Client: The target is a potassium channel family protein from Acidimicrobiales.

Target sequence: METTSDEPKGEELAGATSGVWERRSTSVVSGLAAGTLLTGTVVYHLLEDWSWVDSLYFSVVTLATVGYGDLAPTTDLSKLFTVVYLVSGMSLLAAYFNEVMKRRERRAAKRSSRR

Starting minibinder: NIPKFAAYLDIFGLKILLEILKEKLEEVKKEKKEKGDSEEVEEEEEKIKQKIKIVEGLIKFQNFNLEQVEELE

A model of the two together, with the target as the first chain:
């Protein structure tokens, strides 16, 4: 029996217009994150002679701190790169996730105050 | 600052790899002239050329991303 078409009001419109500025910064950070992931893929492909898929898989799994251990660097150069790569890549991904989480927290708080 | 630092490290690592690949390519070209062509030597040369193009492209891509970050500042 209860039918509600809860259309967002002016507060959501204000949020949408301010989001244009944040969208540009997010696009730039996303590009850097993609570039870092591709860099790791290329580096491991070249240094370890793994397939492109295995190199991408390892880069993603390692940056996500999963590290299944099925693939691991075997050369000194590859290990040194991994140390530097993790520090810089995790920091970049953390900054990206912080931006995304801030946006979701604002939306969650807005819904909470409505109820 | 962290996004710039990450890009600098990526580009630096890619440039080192590029120099290594160019050195290997010259070694393969020298071997080809001295010992003659084979399917194996020609395939290796083409693989190295492809890897060089990929690394050069990534360096350009990350330089572009770095410039975009600097424009936001």
């Amino acid at each position: 029996m209860e039918t509600t078409s809860d259309e967002p009001k002016g507060e959501e419109l204000a949020g949408a217009t301010s989001g244009v500025w944040e969208r540009r910064s997010t696009s730039v950070v996303s590009g850097l994150a993609a570039g870092t992931l591709l860099t790791g893929t290329v580096v491991y492909h070249l240094l370890e002679d793994w397939s492109w898929v295995d190199s991408l898989y390892f880069s993603v799994v390692t940056l996500a701190t999963v590290g299944y251990g099925d693939l691991a660097p075997t050369t000194d150069l590859s290990k040194l790169f991994t140390v530097v790569y993790l520090v810089s890549g995790m920091s970049l991904l953390a900054a990206y996730f912080n931006e995304v989480m801030k946006r979701r927290e604002r939306r969650a708080a807005k819904r909470s105050s409505r109820r | 600052n962290i996004p710039k630092f990450a890009a600098y490290l990526d580009i630096f690592g890619l440039k080192i790899l590029l120099e290594i690949l160019k050195e290997k390519l010259e070694e393969v070209k020298k071997e080809k002239k001295e010992k003659g062509d084979s399917e194996e030597v020609e395939e290796e040369e083409e693989k190295i050329k492809q890897k060089i193009k990929i690394v050069e492209g990534l360096i350009k891509f990350q330089n572009f991303n770095l410039e975009q970050v600097e424009e936001l500042e």

Consultant: All the structures and binding effects we discuss are computed predictions, not measurements.

Client: What does the binder substitution E42K do?

Consultant: E42, in the binder's second helix, has no stable contact with the target. The mutant ranks about level with the start, which remains the working design. Binder L72 picks up target R24, but K42 finds no partner, which probably explains why reversing this charge matters so little.

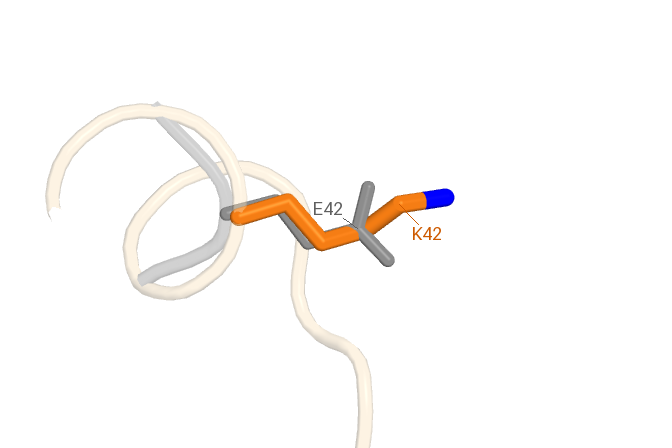
E42K, with the old binder overlaid on the new pose, the old side chain gray and the new orange; target residues, blue in close-ups, are too distant to appear. Dashes in these pictures mark polar contacts in a single prediction; some don't hold up in repeat predictions, and the text doesn't count them.

Client: And P3A, in the first helix?

Consultant: P3 grazes target L32 and L92. Predicted affinity is essentially unchanged, so proline stays. A3 brushes target L32 and A95, while binder I2, F5 and L72 gain contacts with target A95, V87 and R24, respectively. Extra contacts evidently need not improve a design.

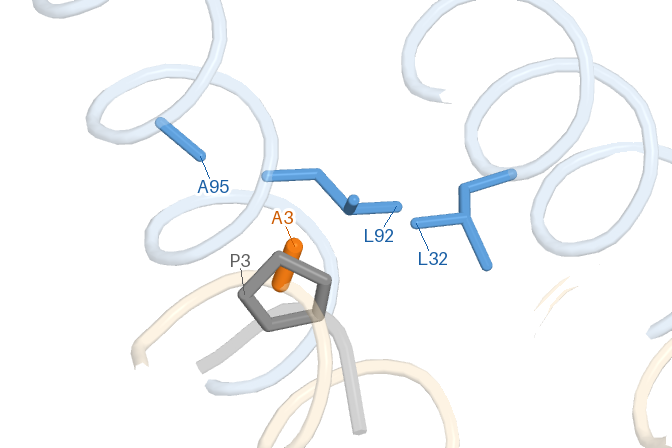
P3A beside target L32, L92 and A95.

Client: What about D10M, L21F and L72N together?

Consultant: D10 hydrogen-bonds to target T36 and rests against T39, L21 skims target L46, and L72 lies against target S25 and V28. This mutant ranks higher and becomes the working design.

M10 nestles among target T36, T39, Y85 and S88, F21 meets target L47, and N72 makes only glancing contacts. Binder K51 also gains a hydrogen bond to the backbone of target L46. Burying a charge is costly, so flexible, nonpolar methionine plausibly suits this site better than aspartate, though the credit cannot be divided among the three substitutions.

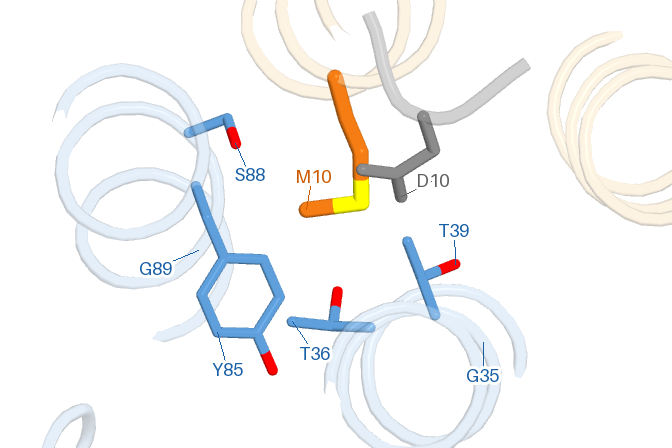
D10M among target G35, T36, T39, Y85, S88 and G89.

Client: How do L9F, M10A and L58D fare?

Consultant: L9 sits against target V84, V87 and S88, M10 occupies the site just described, and L58 touches target L38, T39 and V42. Predicted affinity decreases sharply, and the set is dropped. The mutant cannot be placed reliably on the target, so its contacts are unknown. Crowding at position 9, a cavity at 10 or a charge facing nonpolar surface at 58 could each contribute.

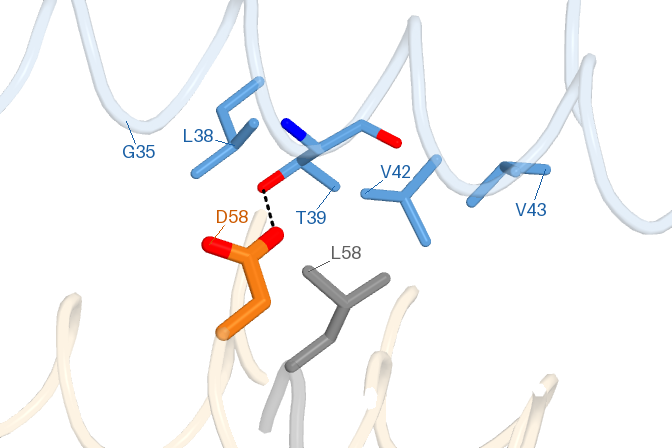
L58D with target G35, L38, T39, V42 and V43.

Client: What happens with A7V alone?

Consultant: A7 only just reaches target L32 and L92. The mutant is expected to be a stronger binder, and V7 joins the working design. Valine settles against target L92, so a little more nonpolar bulk probably fills space there. Part of the effect may be indirect, since binder Q62 gains a hydrogen bond to target T39.

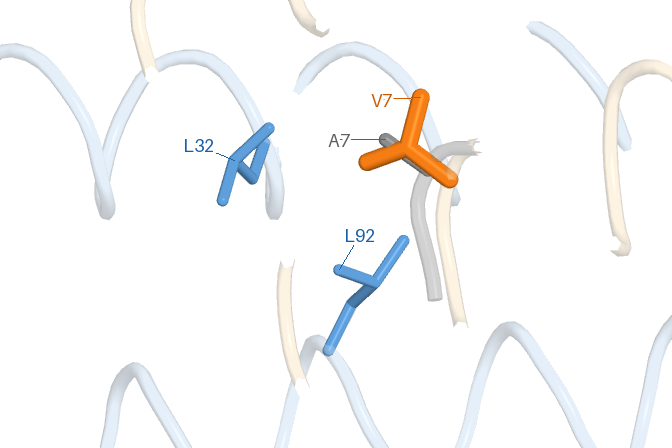
A7V next to target L32 and L92.

Client: And A6L, M10F, L58M and N72A?

Consultant: A6 lies against target S88 and L92, M10 against target T36, T39, Y85 and S88, L58 against target V42, and N72 against target V28. This combination ranks far lower, leaving the working design as it is. No trustworthy bound arrangement emerges. Enlarging positions 6 and 10, a helical turn apart, may push the first helix away from the target, but neither change is isolated here.

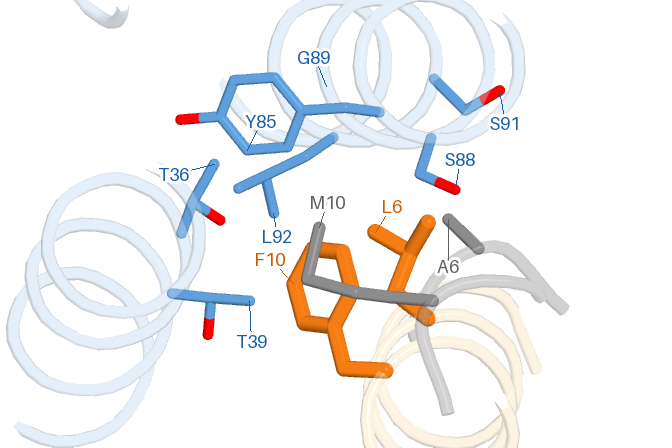
M10F and A6L with target T36, T39, Y85, S88, G89, S91 and L92.

Client: What comes of F21I, F61I, E71Y and N72D?

Consultant: F21 touches target L47, F61 covers target G35 and L38, E71 forms a salt bridge with target R24, and N72 meets target V28. Predicted affinity decreases, so none is kept.

D72 takes over the salt bridge and Y71 leans on the same arginine. However, I21 has no lasting contact, I61 merely grazes target L38, and binder K51 loses its hydrogen bond. Losing the aromatic rings at 21 and 61 may cost more than the rearranged helix end returns.

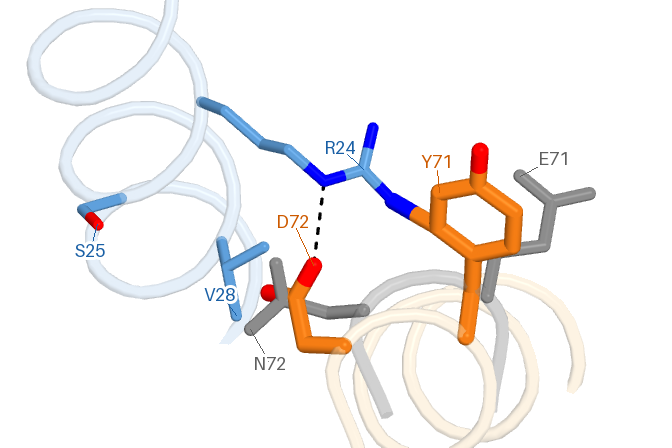
N72D and E71Y near target R24, S25 and V28.

Client: What about L9A by itself?

Consultant: L9 spans target V84, V87 and S88. The alanine mutant is expected to be a weaker binder, and leucine stays. A9 retains only faint contact with target V84 and S88, and binder L14 loses target F81. Leucine's length seems to be needed to cover the two target valines.

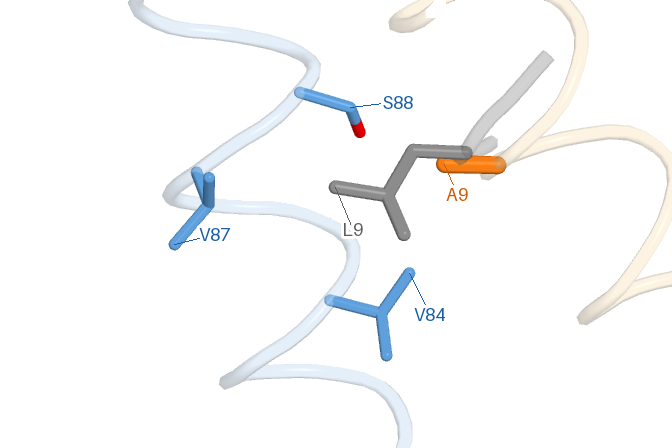
L9A opposite target V84, V87 and S88.

Client: And M10A, F21Y, K51Y and I54L?

Consultant: M10 contacts target T36, T39, Y85 and S88. F21 meets target L47, while K51 hydrogen-bonds to the backbone of target L46 and I54 rests on that leucine. The mutant ranks much lower and is set aside. Its placement is too uncertain to read contacts from. M10A also appears in an earlier steep decline, which makes it a suspect, but the three changes around target L46 and L47 could matter too.

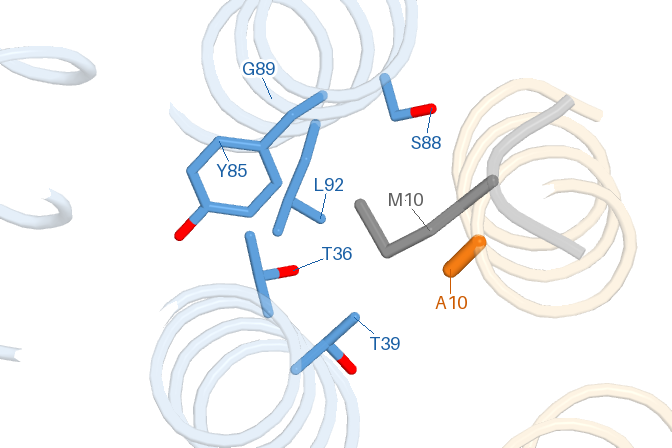
M10A with target T36, T39, Y85, S88, G89 and L92.

Client: How about L9N, M10Q and L17F?

Consultant: L9 and M10 hold their patches adjoining target S88, and L17 touches target V43, L47 and L77. Predicted affinity decreases greatly, so the working design stands.

N9 only skims target V84 and S88. Q10 hydrogen-bonds to target T36 and S88, and F17 keeps leucine's partners while adding target F81. Binder K51 loses its hydrogen bond. The likeliest reading is that the polar amides pay to shed water and cannot replace the nonpolar packing, though F17 may share the blame.

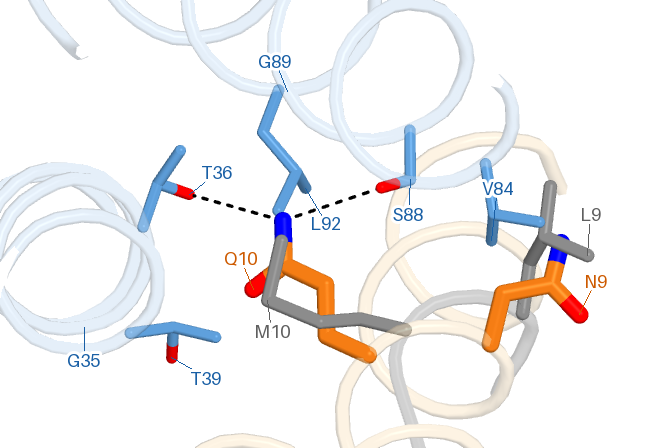
M10Q and L9N with target G35, T36, T39, V84, S88, G89 and L92.

Client: What does A6L do on its own?

Consultant: A6 sits against target S88 and L92. A much weaker binder is expected, and alanine is retained. L6 contacts target S91 and L92 instead, while binder V7, L9 and L14 lose target L92, V87 and F81, respectively. Those losses along the helix suggest that leucine acts as a wedge where only a small side chain fits. That could also account for the earlier combination containing A6L.

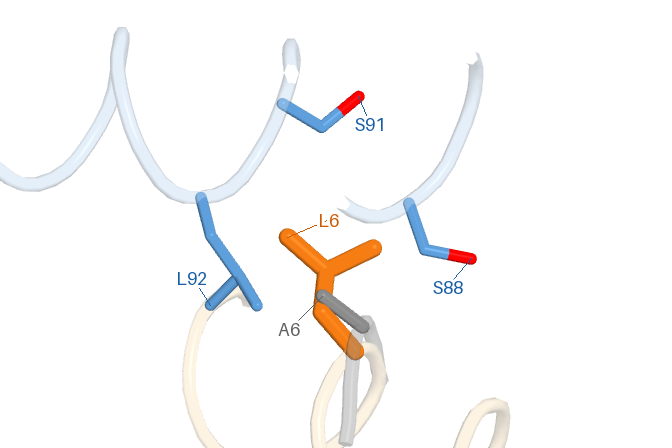
A6L beside target S88, S91 and L92.

Client: What comes of L9N, L17A and K51R?

Consultant: L9 lies across target V84, V87 and S88, L17 meets target V43, L47 and L77, and K51 hydrogen-bonds to the backbone of target L46. The mutant ranks far lower, and none of the three is adopted. Its position on the target is too doubtful to reveal new contacts. A polar residue at 9 and a shortened one at 17 may loosen two nonpolar anchors of the first helix at once, though the arginine could also play a part.

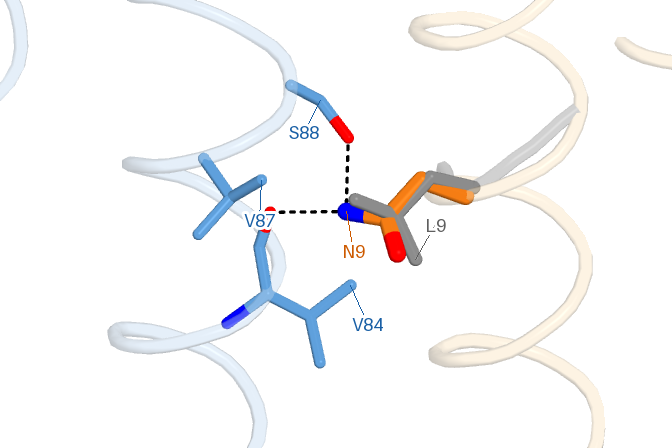
L9N with target V84, V87 and S88.

Client: And Q62W, in the second helix?

Consultant: Q62 hydrogen-bonds to target T39 and the backbone of target G35. Predicted affinity increases, making this the working design. W62 keeps a hydrogen bond to target T39 and spreads across target L32, G35, T36 and L92. The backbone of binder A6 also gains a hydrogen bond to target S88.

Glycine has no side chain, so target G35 probably leaves room for the broad ring, whose NH can still serve as a donor. This apparently outweighs binder V7 losing target L92 and binder M10 losing target T36 and T39.

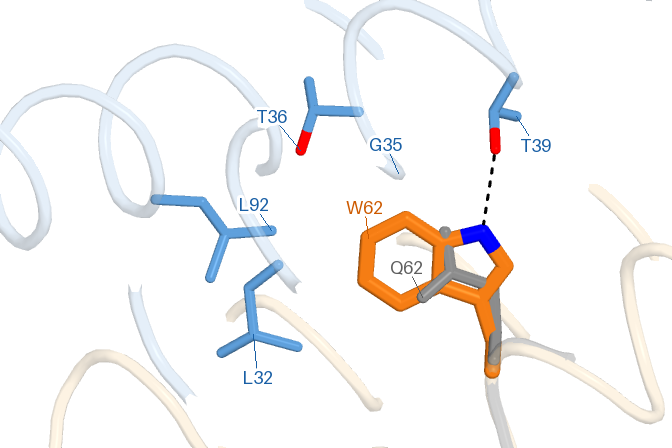
Q62W among target L32, G35, T36, T39 and L92.

Client: What about N1S, I16L and E42K?

Consultant: N1, at the binder's tip, and E42 have no stable target partners, and I16 brushes target L80. The mutant ranks higher, and all three substitutions carry forward. None of the new residues holds a consistent contact, so the contacts do not explain the gain.

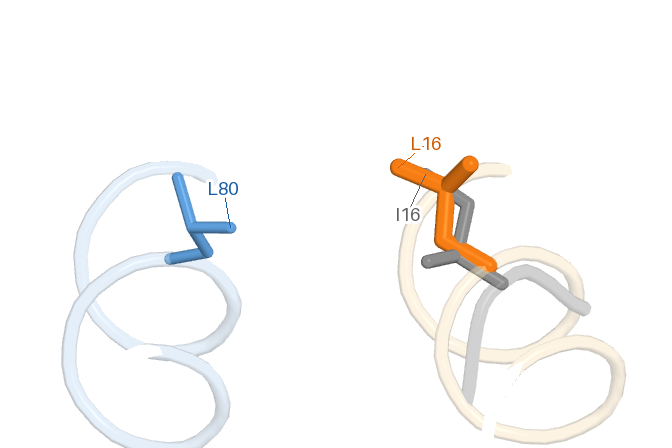
I16L near target L80.

Client: How do L9M, I20V, F21Y and F61K fare?

Consultant: L9 covers target V84, V87 and S88, while I20, F21 and F61 meet target L77, L47 and G35, respectively. This mutant is expected to be a far weaker binder and is discarded. It has no dependable modelled complex. Disturbing four nonpolar positions at once, one with a charge, may be too much, but no single cause can be assigned.

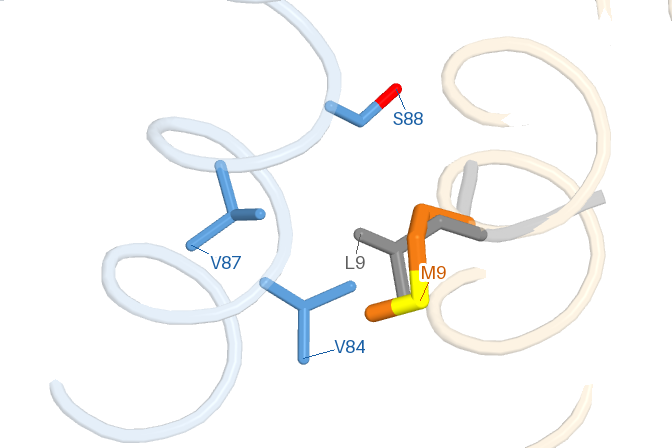
L9M, with the mutant overlaid on the earlier design's pose, beside target V84, V87 and S88.

Client: And I48T?

Consultant: I48, in the second helix, makes no sustained contact with the target. Predicted affinity holds about steady, and the working design keeps isoleucine. T48 has no target partner either, which fits the lack of effect.

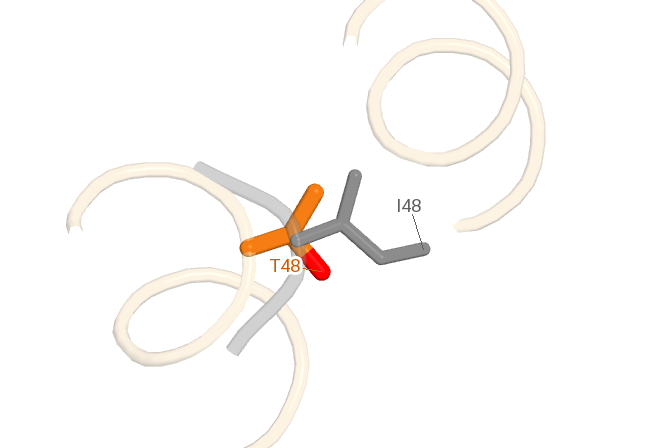
I48T, with no target residue near enough to show.

Client: What happens with L14I, L17V, V55A and F61Y?

Consultant: L14 touches target T39 and F81, and L17 touches target V43, L47 and L77. V55 grazes target L46, and F61 lies over target G35. The mutant ranks higher and becomes the working design.

I14 keeps target T39, V17 meets target L47 and F81, and A55 has no stable contact. Y61 stays over target G35 and adds a hydrogen bond to the backbone of target G31. Binder M10 regains target T39, and binder V69 gains target L32. Adding a hydrogen bond while keeping the ring plausibly helps, but so might the reshaped first-helix side chains.

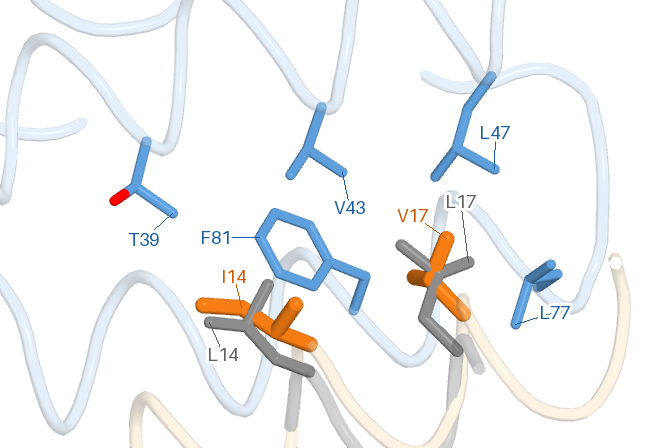
L17V and L14I with target T39, V43, L47, L77 and F81.

Client: Which design is best overall?

Consultant: That working design, which ranks far higher than the start and has a confidently predicted interface.

Its sequence is: SIPKFAVYLMIFGIKLVLEIFKEKLEEVKKEKKEKGDSEEVKEEEEKIKQKIKIAEGLIKYWNFNLEQVEENE

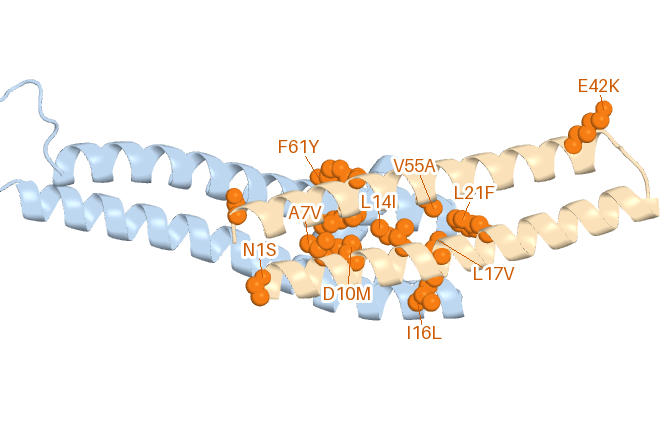
The whole final complex, with the target pale blue, the binder pale orange and side chains that differ from the start as orange spheres.

Client: What does this target want from a binder?

Consultant: The predictions favor two helices presenting a closely fitted, mostly nonpolar face. On the first, they favor small alanine at 6 against target S88 and L92, valine at 7, leucine at 9 across target V84 and V87, and methionine at 10 among target T36, T39, Y85 and S88. Aliphatic residues at 14, 17 and 20 and phenylalanine at 21 extend that face.

On the second helix, they favor side chains that combine packing with a hydrogen bond: W62 to target T39, Y61 to the backbone of target G31, and K51 to the backbone of target L46, with binder I54 and L58 adding nonpolar contact. The evidence is cleanest at 6, 7, 9 and 62, where single substitutions isolate the effect.

The predictions argue against enlarging position 6 or trimming 9. Less directly, they disfavor polar residues at 9 and 10, a tiny or aromatic residue at 10, charges at 58 and 61, and removing the rings at 21 and 61.